# A nanobody interface with ferrous iron transport protein A

The target is ferrous iron transport protein A from Verrucomicrobiales, possibly a single domain of it.

Target sequence: MPPALADHRDSGNAMTLNQVKAGCDVQIRVLSGPSCDRLRDLGFCEELRIRKISDGRNLICSICGTRMAISRELADQVFVCPVG

Starting nanobody, numbered sequentially rather than by an antibody scheme: QVQLVESGGGLVQAGGSLRLSCAASGIILSRTVNAWYRQDPGKQRALVARIFIDGRTGYDDSVKGRFTISRDNAKNTVHLQMNSLKPEDTAVYYCNAVDLSLKRDYWGQGTQVTVSS

This is the structural model for those sequences.
């Protein structure tokens, strides 16, 4: 990957989907953890833009206009960067 | 070739302490997001603690105040200081490193921690 393109989304700003405030748009950078295959089956993949809708026992997010509820455990396996 | 090797596990009495170490070769840990996971027999691995590239940390609620994750950039190691251990902490502990540029992660082979009553 060219260094100039990587500089706009500094990896130091990365967080998990659990850490994102509700109402924020984020972009998926990496899926990492024991349940990544499950996340891919649900439609999560690198570079998708998603919106975190709410926090609770289950985290609700929007992917391509579809709302999903996932556990906090799954959300900790989705690494994201804010979309400014 | 990337290799993560855990050490420092063992048998300890409840209330005791252990310090786990994860030594990395073939990857610079300070450029990765690092984590410790643990696994009970027959269950999936669960996140215990994470340290981000910028040094921010996060912990599972069951270990907050008892466990501390740290990274030694000079030695290319990640550590988990485990205090006030409980029998519920008995598990195999795995080191994990996430490379955001390569969009992949790496795992160690695990180290057993056993906490007796």
């Amino acid at each position: 990957m060219p260094p100039a393109l990587a500089d706009h989304r500094d990896s130091g700003n990365a967080m998990t989907l659990n850490q994102v405030k509700a109402g924020c748009d984020v972009q998926i950078r990496v899926l990492s953890g024991p349940s990544c295959d499950r996340l891919r089956d649900l439609g999560f993949c690198e570079e998708l833009r998603i919106r975190k809708i709410s926090d609770g026992r289950n985290l609700i997010c929007s992917i391509c206009g579809t709302r999903m509820a996932i556990s906090r455990e799954l959300a900790d396996q989705v690494f994201v960067c804010p979309v400014g | 070739q990337v290799q993560l090797v855990e050490s420092g596990g063992g048998l300890v009495q409840a209330g005791g302490s252990l310090r786990l170490s994860c030594a990395a070769s073939g990857i610079i840990l300070s450029r990765t997001v690092n984590a410790w996971y643990r696994q009970d027999p027959g269950k999936q691995r669960a996140l215990v603690a994470r340290i981000f590239i910028d040094g921010r940390t996060g912990y599972d609620d069951s270990v907050k105040g008892r466990f501390t994750i740290s990274r030694d950039n000079a030695k290319n190691t990640v550590h988990l200081q485990m205090n006030s251990l409980k029998p519920e902490d008995t598990a195999v502990y795995y080191c994990n490193a996430v490379d955001l540029s390569l969009k992949r992660d790496y795992w160690g082979q695990g180290t057993q921690v056993t906490v007796s009553s």

All structures and binding effects here are computed, not measured, and may be mistaken.

## CDR3 along the target's R29 to G33 stretch

Trial 1 makes D105H in the binder's CDR3, and the variant ranks worse than the starting design. D105 lies against target S32 and hydrogen-bonds to it. With histidine, the binder has no reliable predicted placement, so its new contacts cannot be read. A neutral ring may be a poor substitute for a carboxylate as the serine's partner.

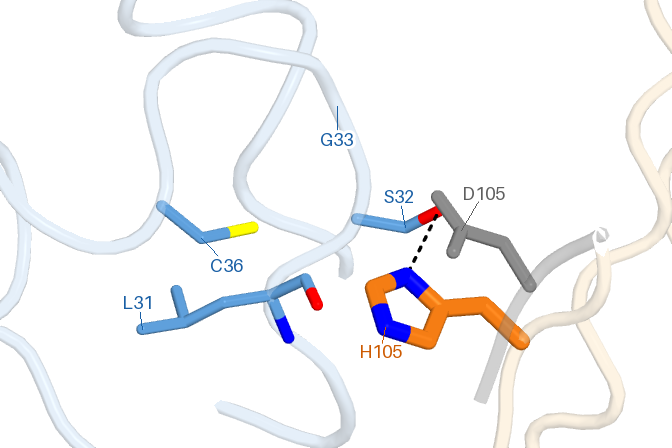
D105H near target L31, S32, G33 and C36, with the old side chain in gray, the new one in orange and the target's residues in blue. Here and below, any dashes link polar atoms that lie close in one sampled model; only those that persist from model to model count as bonds in the text.

In trial 2, L100W, also in CDR3, improves predicted binding. The leucine touches target S11, V30 and F79. Tryptophan keeps these and extends to D10, A14, R29, V80 and C81, with hydrogen bonds to the D10 backbone and, through its own backbone, to R29. The broad indole probably fills a surface that leucine only partly covers. Binder K103 also comes to rest against target R29, despite their shared positive charge. L100W is carried forward in the best design so far.

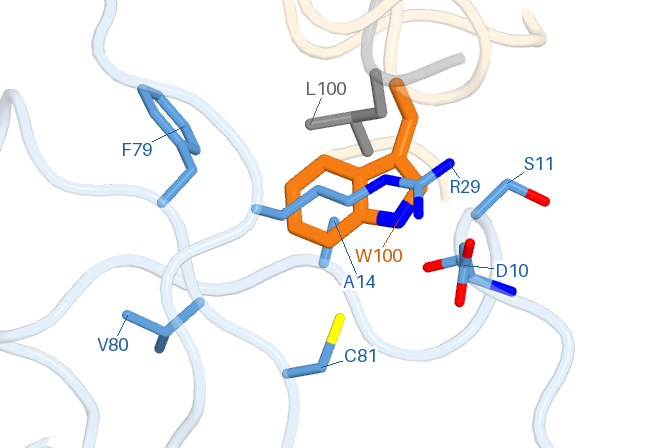
L100W among target D10, S11, A14, R29, F79, V80 and C81.

Trial 3, V98A, brings a large predicted loss. This CDR3 valine fits against target V30, S32 and F79, and the alanine variant has no dependable docked structure. Removing the valine's methyl groups plausibly leaves a gap that the present neighbours cannot make up for.

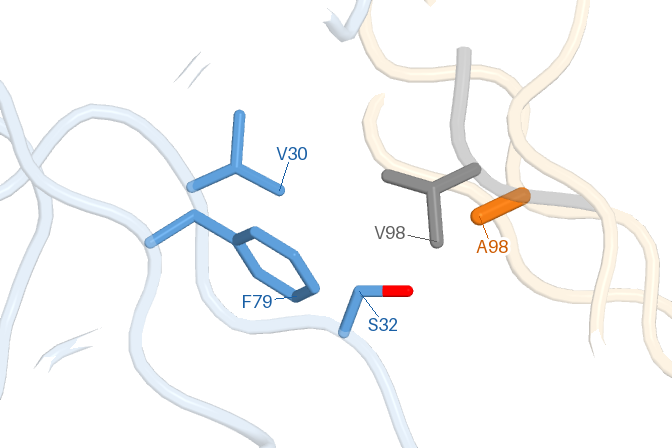
V98A beside target V30, S32 and F79.

With D105E in trial 4, the binder is predicted to bind far worse, and its position on the target becomes uncertain. Glutamate keeps the charge but is a methylene longer. In these surroundings, that may spoil the geometry of the hydrogen bond to target S32.

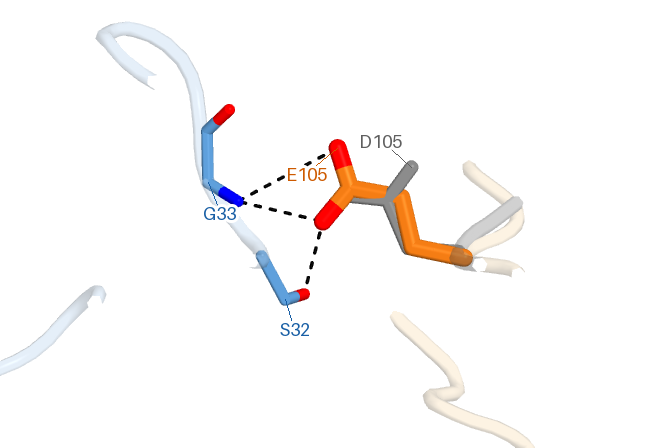
D105E next to target S32 and G33.

## Around target D76, V30 and S32

Trial 5 tests R50T in CDR2, which ranks far worse. R50 forms a salt bridge with target D76, hydrogen-bonds to its backbone and lies against F79. No trustworthy complex emerges with threonine, which is uncharged and probably too short to reach these partners.

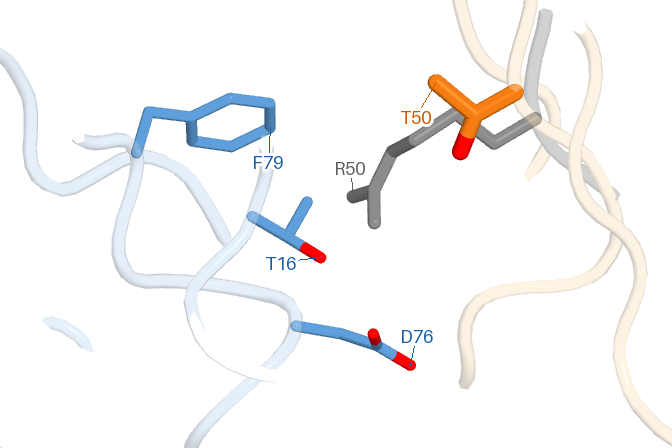
R50T with target T16, D76 and F79.

Predicted binding is reduced by R104S in trial 6. Arginine and serine alike only graze target V30 from this CDR3 position, and binder K103 gains contact with V30. The contacts do not explain the loss.

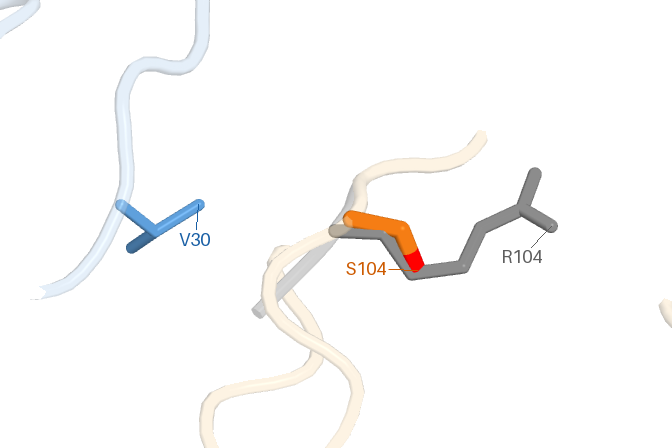
R104S near target V30.

N96Y, in trial 7, is a large predicted loss. N96, at the base of CDR3, only brushes target S32, yet tyrosine leaves the binding arrangement unresolved. Crowding by the ring is a reasonable guess: a light contact does not guarantee spare room.

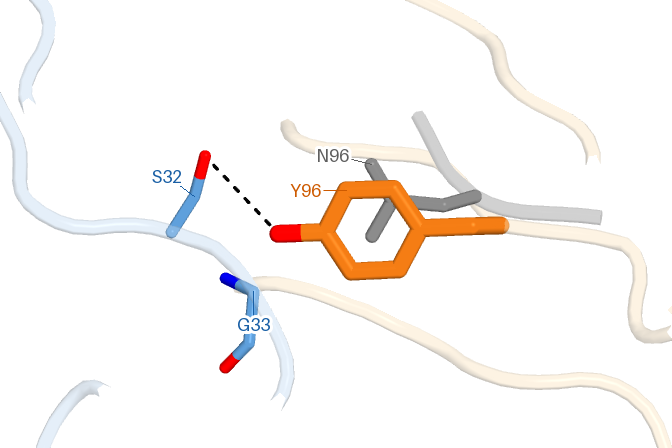
N96Y by target S32 and G33.

Trial 8 tries D105T, and it ranks far worse, with no well-defined complex. Threonine can form hydrogen bonds, but it is branched and uncharged, which suggests that polarity alone cannot replace the aspartate at target S32.

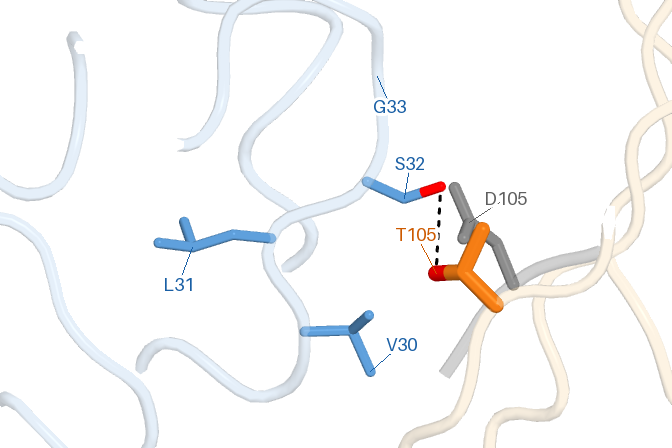
D105T alongside target V30, L31, S32 and G33.

## CDR1, CDR2 and CDR3 around target S11 to Q19 and F79

Trial 9 combines F52V+R56T+S101G+D105R and is predicted to bind far worse. Beforehand, in CDR2, F52 covers target A14, M15, T16 and Q19, while R56 hydrogen-bonds to Q19 and the A14 backbone. In CDR3, S101 skims target R29 and D105 bonds to S32. The mutations shorten both CDR2 side chains, may loosen CDR3 and reverse a charge. The variant cannot be placed with confidence, and no single mutation can be blamed.

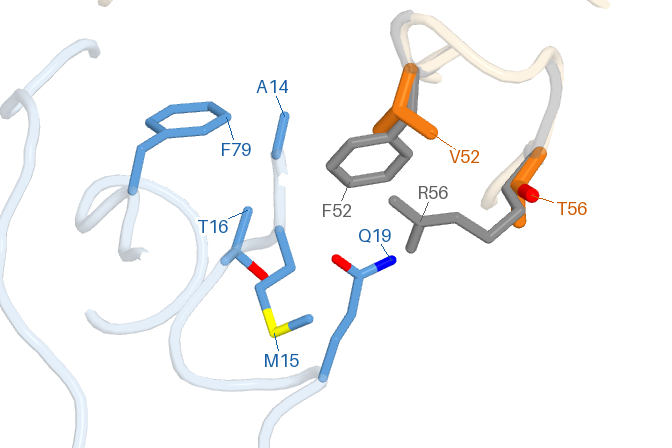
F52V and R56T near target A14, M15, T16, Q19 and F79, with the variant laid onto the earlier design's pose.

In trial 10, W100T reduces predicted binding. Threonine touches only target A14 and R29, giving up the tryptophan's hydrogen bonds and its packing on D10, S11, V30, F79, V80 and C81. Binder R56 also loses its bond to the target's A14 backbone. A small side chain appears unable to span this patch.

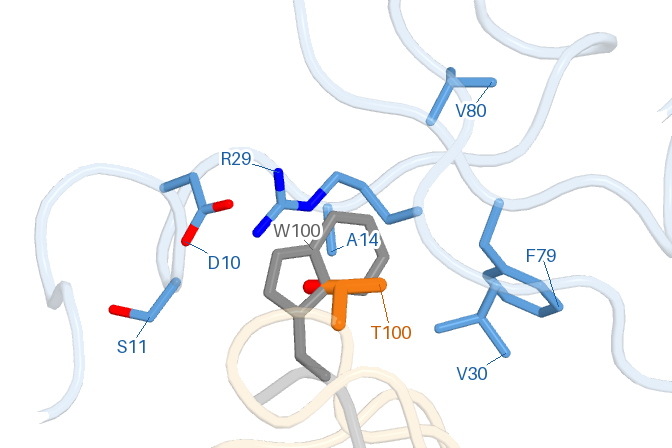
W100T amid target D10, S11, A14, R29, V30, F79 and V80.

V33Q ranks far worse in trial 11. This CDR1 valine rests on target F79, and glutamine yields no credible binding mode. A longer, polar side chain probably sits badly against the phenyl ring, which offers its amide no good hydrogen-bond partner.

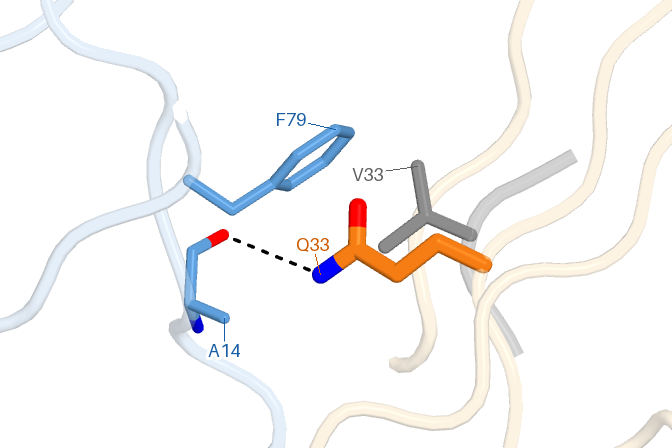
V33Q facing target A14 and F79.

Trial 12 makes I53M in CDR2, for a predicted gain. Both side chains lie against target S11, so the contacts give no clear reason, although flexible, unbranched methionine may settle there more easily. I53M joins L100W in the best design so far.

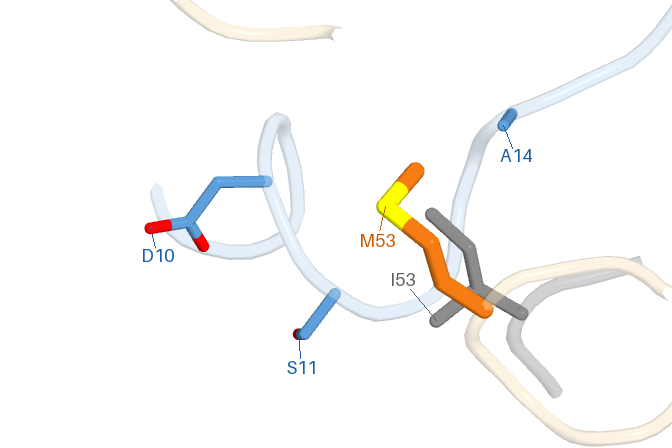
I53M near target D10, S11 and A14.

Trial 13 repeats V98A, now with M53 present, and the variant is predicted to bind far worse. As before, there is no reliable structure to inspect. The CDR2 methionine evidently does not compensate for trimming the side chain that meets target V30, S32 and F79.

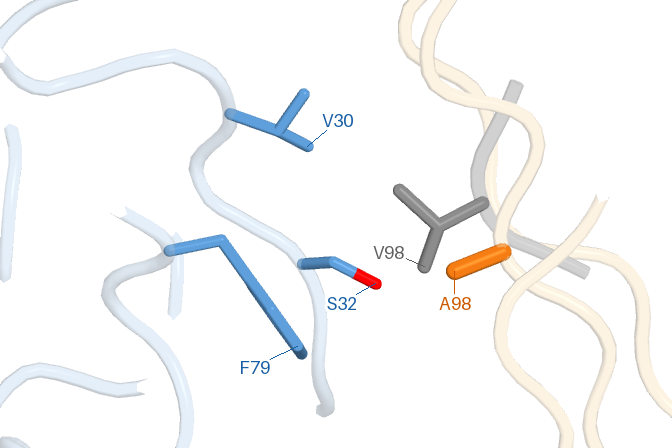
V98A with target V30, S32 and F79.

F52Y+V98I+R104I+D105N, in trial 14, gives a large predicted loss and an uncertain placement. It adds a hydroxyl to the ring covering target A14, M15, T16 and Q19, and enlarges the valine beside V30, S32 and F79. It also removes the charges of the arginine near target V30 and the aspartate bonded to S32. Several of these look conservative, but their separate effects cannot be untangled.

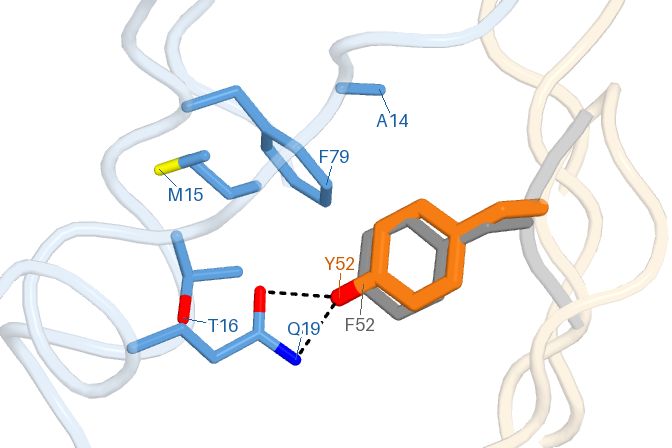
F52Y beside target A14, M15, T16, Q19 and F79.

In trial 15, G58T ranks better. The CDR2 glycine has no consistent contact with the target, and threonine only just reaches target Q19. So light a touch hardly explains the gain; replacing glycine may instead steady the binder's backbone. G58T is kept in the best design so far.

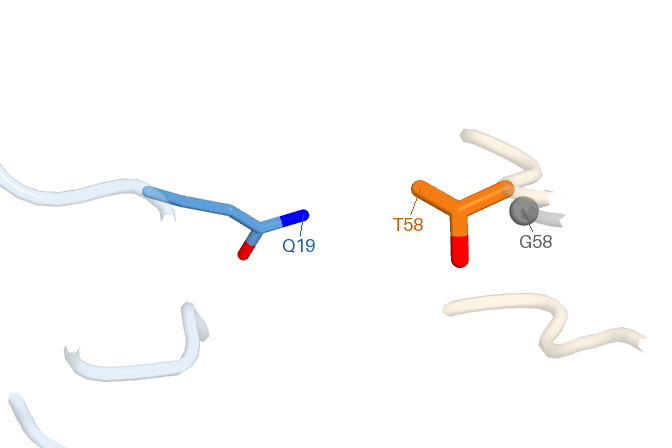
G58T near target Q19.

## Target F79 and its surroundings

Trial 16 applies V33I+V98A+L102R+D105E, and predicted binding is improved. I33 stays on target F79, while A98 keeps V30 but lets go of S32 and F79. E105 retains the packing and hydrogen bond at target S32 and adds a bond to the G33 backbone. Position 102 in CDR3 has no lasting target contact as either residue. Elsewhere, binder N96 now hydrogen-bonds to target S32, binder K103 touches target E46, and binder F52 trades target Q19 for F79.

V98A and D105E each rank far worse alone, so their effects depend on context. Perhaps the smaller A98 makes room for N96 and E105 around the serine, while the larger I33 helps cover target F79. No variant isolates the cause, and all four mutations enter the best design so far.

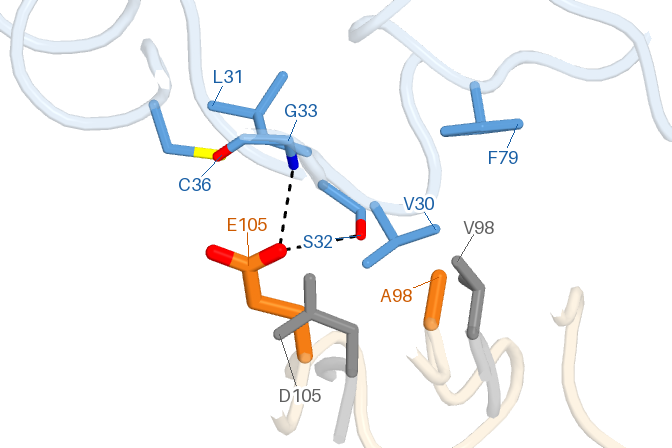
D105E and V98A with target V30, L31, S32, G33, C36 and F79.

R50Y is predicted to bind worse in trial 17. Tyrosine preserves the contact with target F79 and the bond to the D76 backbone, and adds packing on T16, but cannot form the salt bridge. Binder T58 gains a hydrogen bond to target Q19, while binder K103 leaves target R29. Together with R50T, this suggests that the charge pairing with D76 matters.

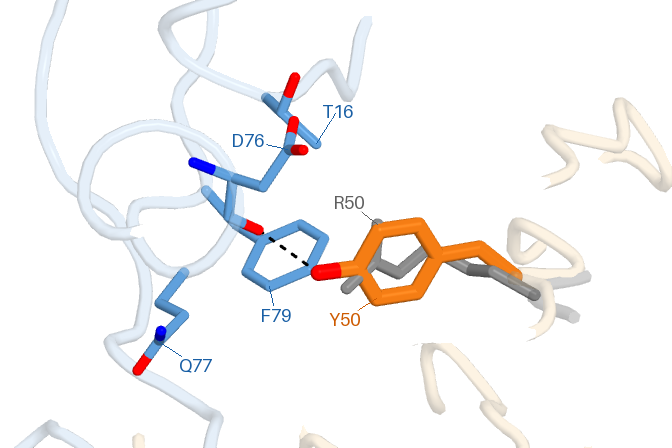
R50Y among target T16, D76, Q77 and F79.

Trial 18, W100Q, is a predicted loss. Glutamine hydrogen-bonds to the target's G12 backbone and still touches R29 and V30, but loses S11, A14, F79, V80, C81 and the backbone bond to R29. Binder M53 picks up target G12, while binder K103 and W107 lose target R29 and P34, respectively. As with threonine, the likely problem is lost coverage, which a new hydrogen bond does not repay.

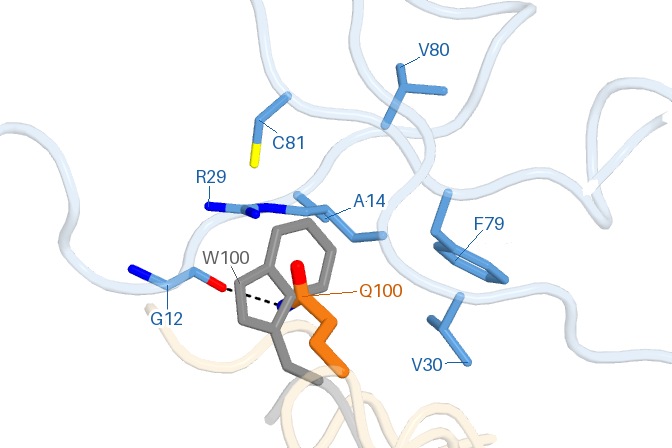
W100Q with target G12, A14, R29, V30, F79, V80 and C81.

With F52I, trial 19 ranks worse. Phenylalanine spans target A14, M15 and F79, whereas isoleucine reaches only A14. Binder R56 loses its bond to the A14 backbone, and binder W100 and W107 lose target C81 and P34, respectively. Isoleucine is also hydrophobic, so the ring's size and flat shape seem to count.

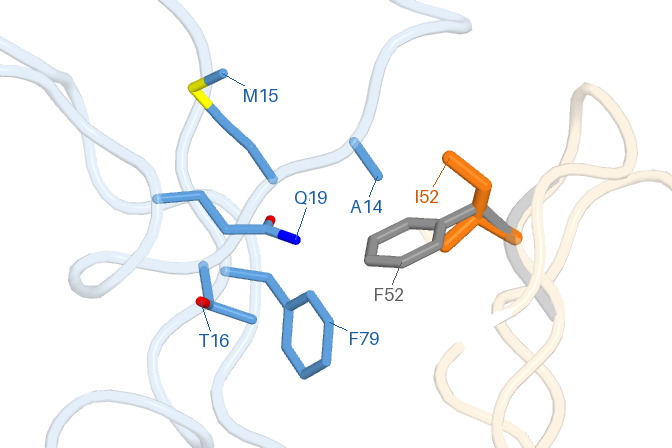
F52I next to target A14, M15, T16, Q19 and F79.

## What this target wants from a binder

The best design overall comes from trial 16 and carries V33I+I53M+G58T+V98A+L100W+L102R+D105E. It ranks far better than the start, and its interface is predicted with confidence.

Final sequence: QVQLVESGGGLVQAGGSLRLSCAASGIILSRTINAWYRQDPGKQRALVARIFMDGRTTYDDSVKGRFTISRDNAKNTVHLQMNSLKPEDTAVYYCNAADWSRKREYWGQGTQVTVSS

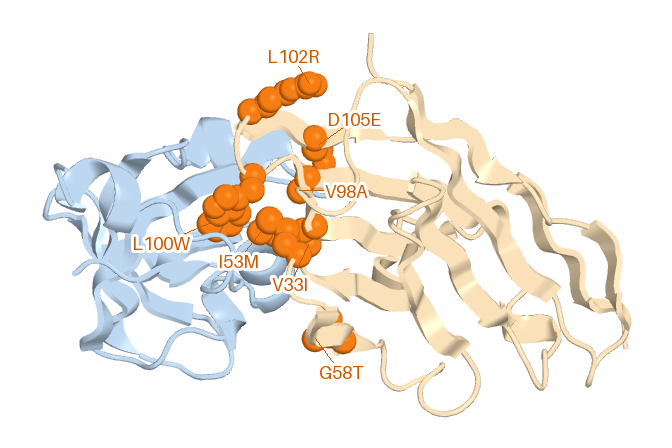
The whole final complex, with the target in pale blue, the binder in pale orange and side chains that differ from the start as orange spheres.

The predictions favor surrounding target F79 with nonpolar surface. That means tryptophan at binder position 100, reaching across to S11, R29, V30 and C81, phenylalanine at 52 over A14 and M15, and an aliphatic residue at 33. They also favor methionine at 53 against target S11 and threonine at 58, for less clear reasons.

Among polar contacts, they favor arginine at binder position 50 for target D76 and a carboxylate at 105 for target S32. The preferred arrangement there is E105 with A98 and a compact N96, seen only together with I33 and R102. Further support in the model comes from binder R56 at the target's A14 backbone, binder K103 paired with target E47, and framework Y37, R45 and W107 around target P34, though none of these is tested alone.

The predictions argue against smaller side chains at binder positions 52 and 100, glutamine at 33, tyrosine at 96, serine at 104, and removing the charge at 50 or 105. They also disfavor introducing V98A or D105E singly, so this part of the interface is best judged as a group.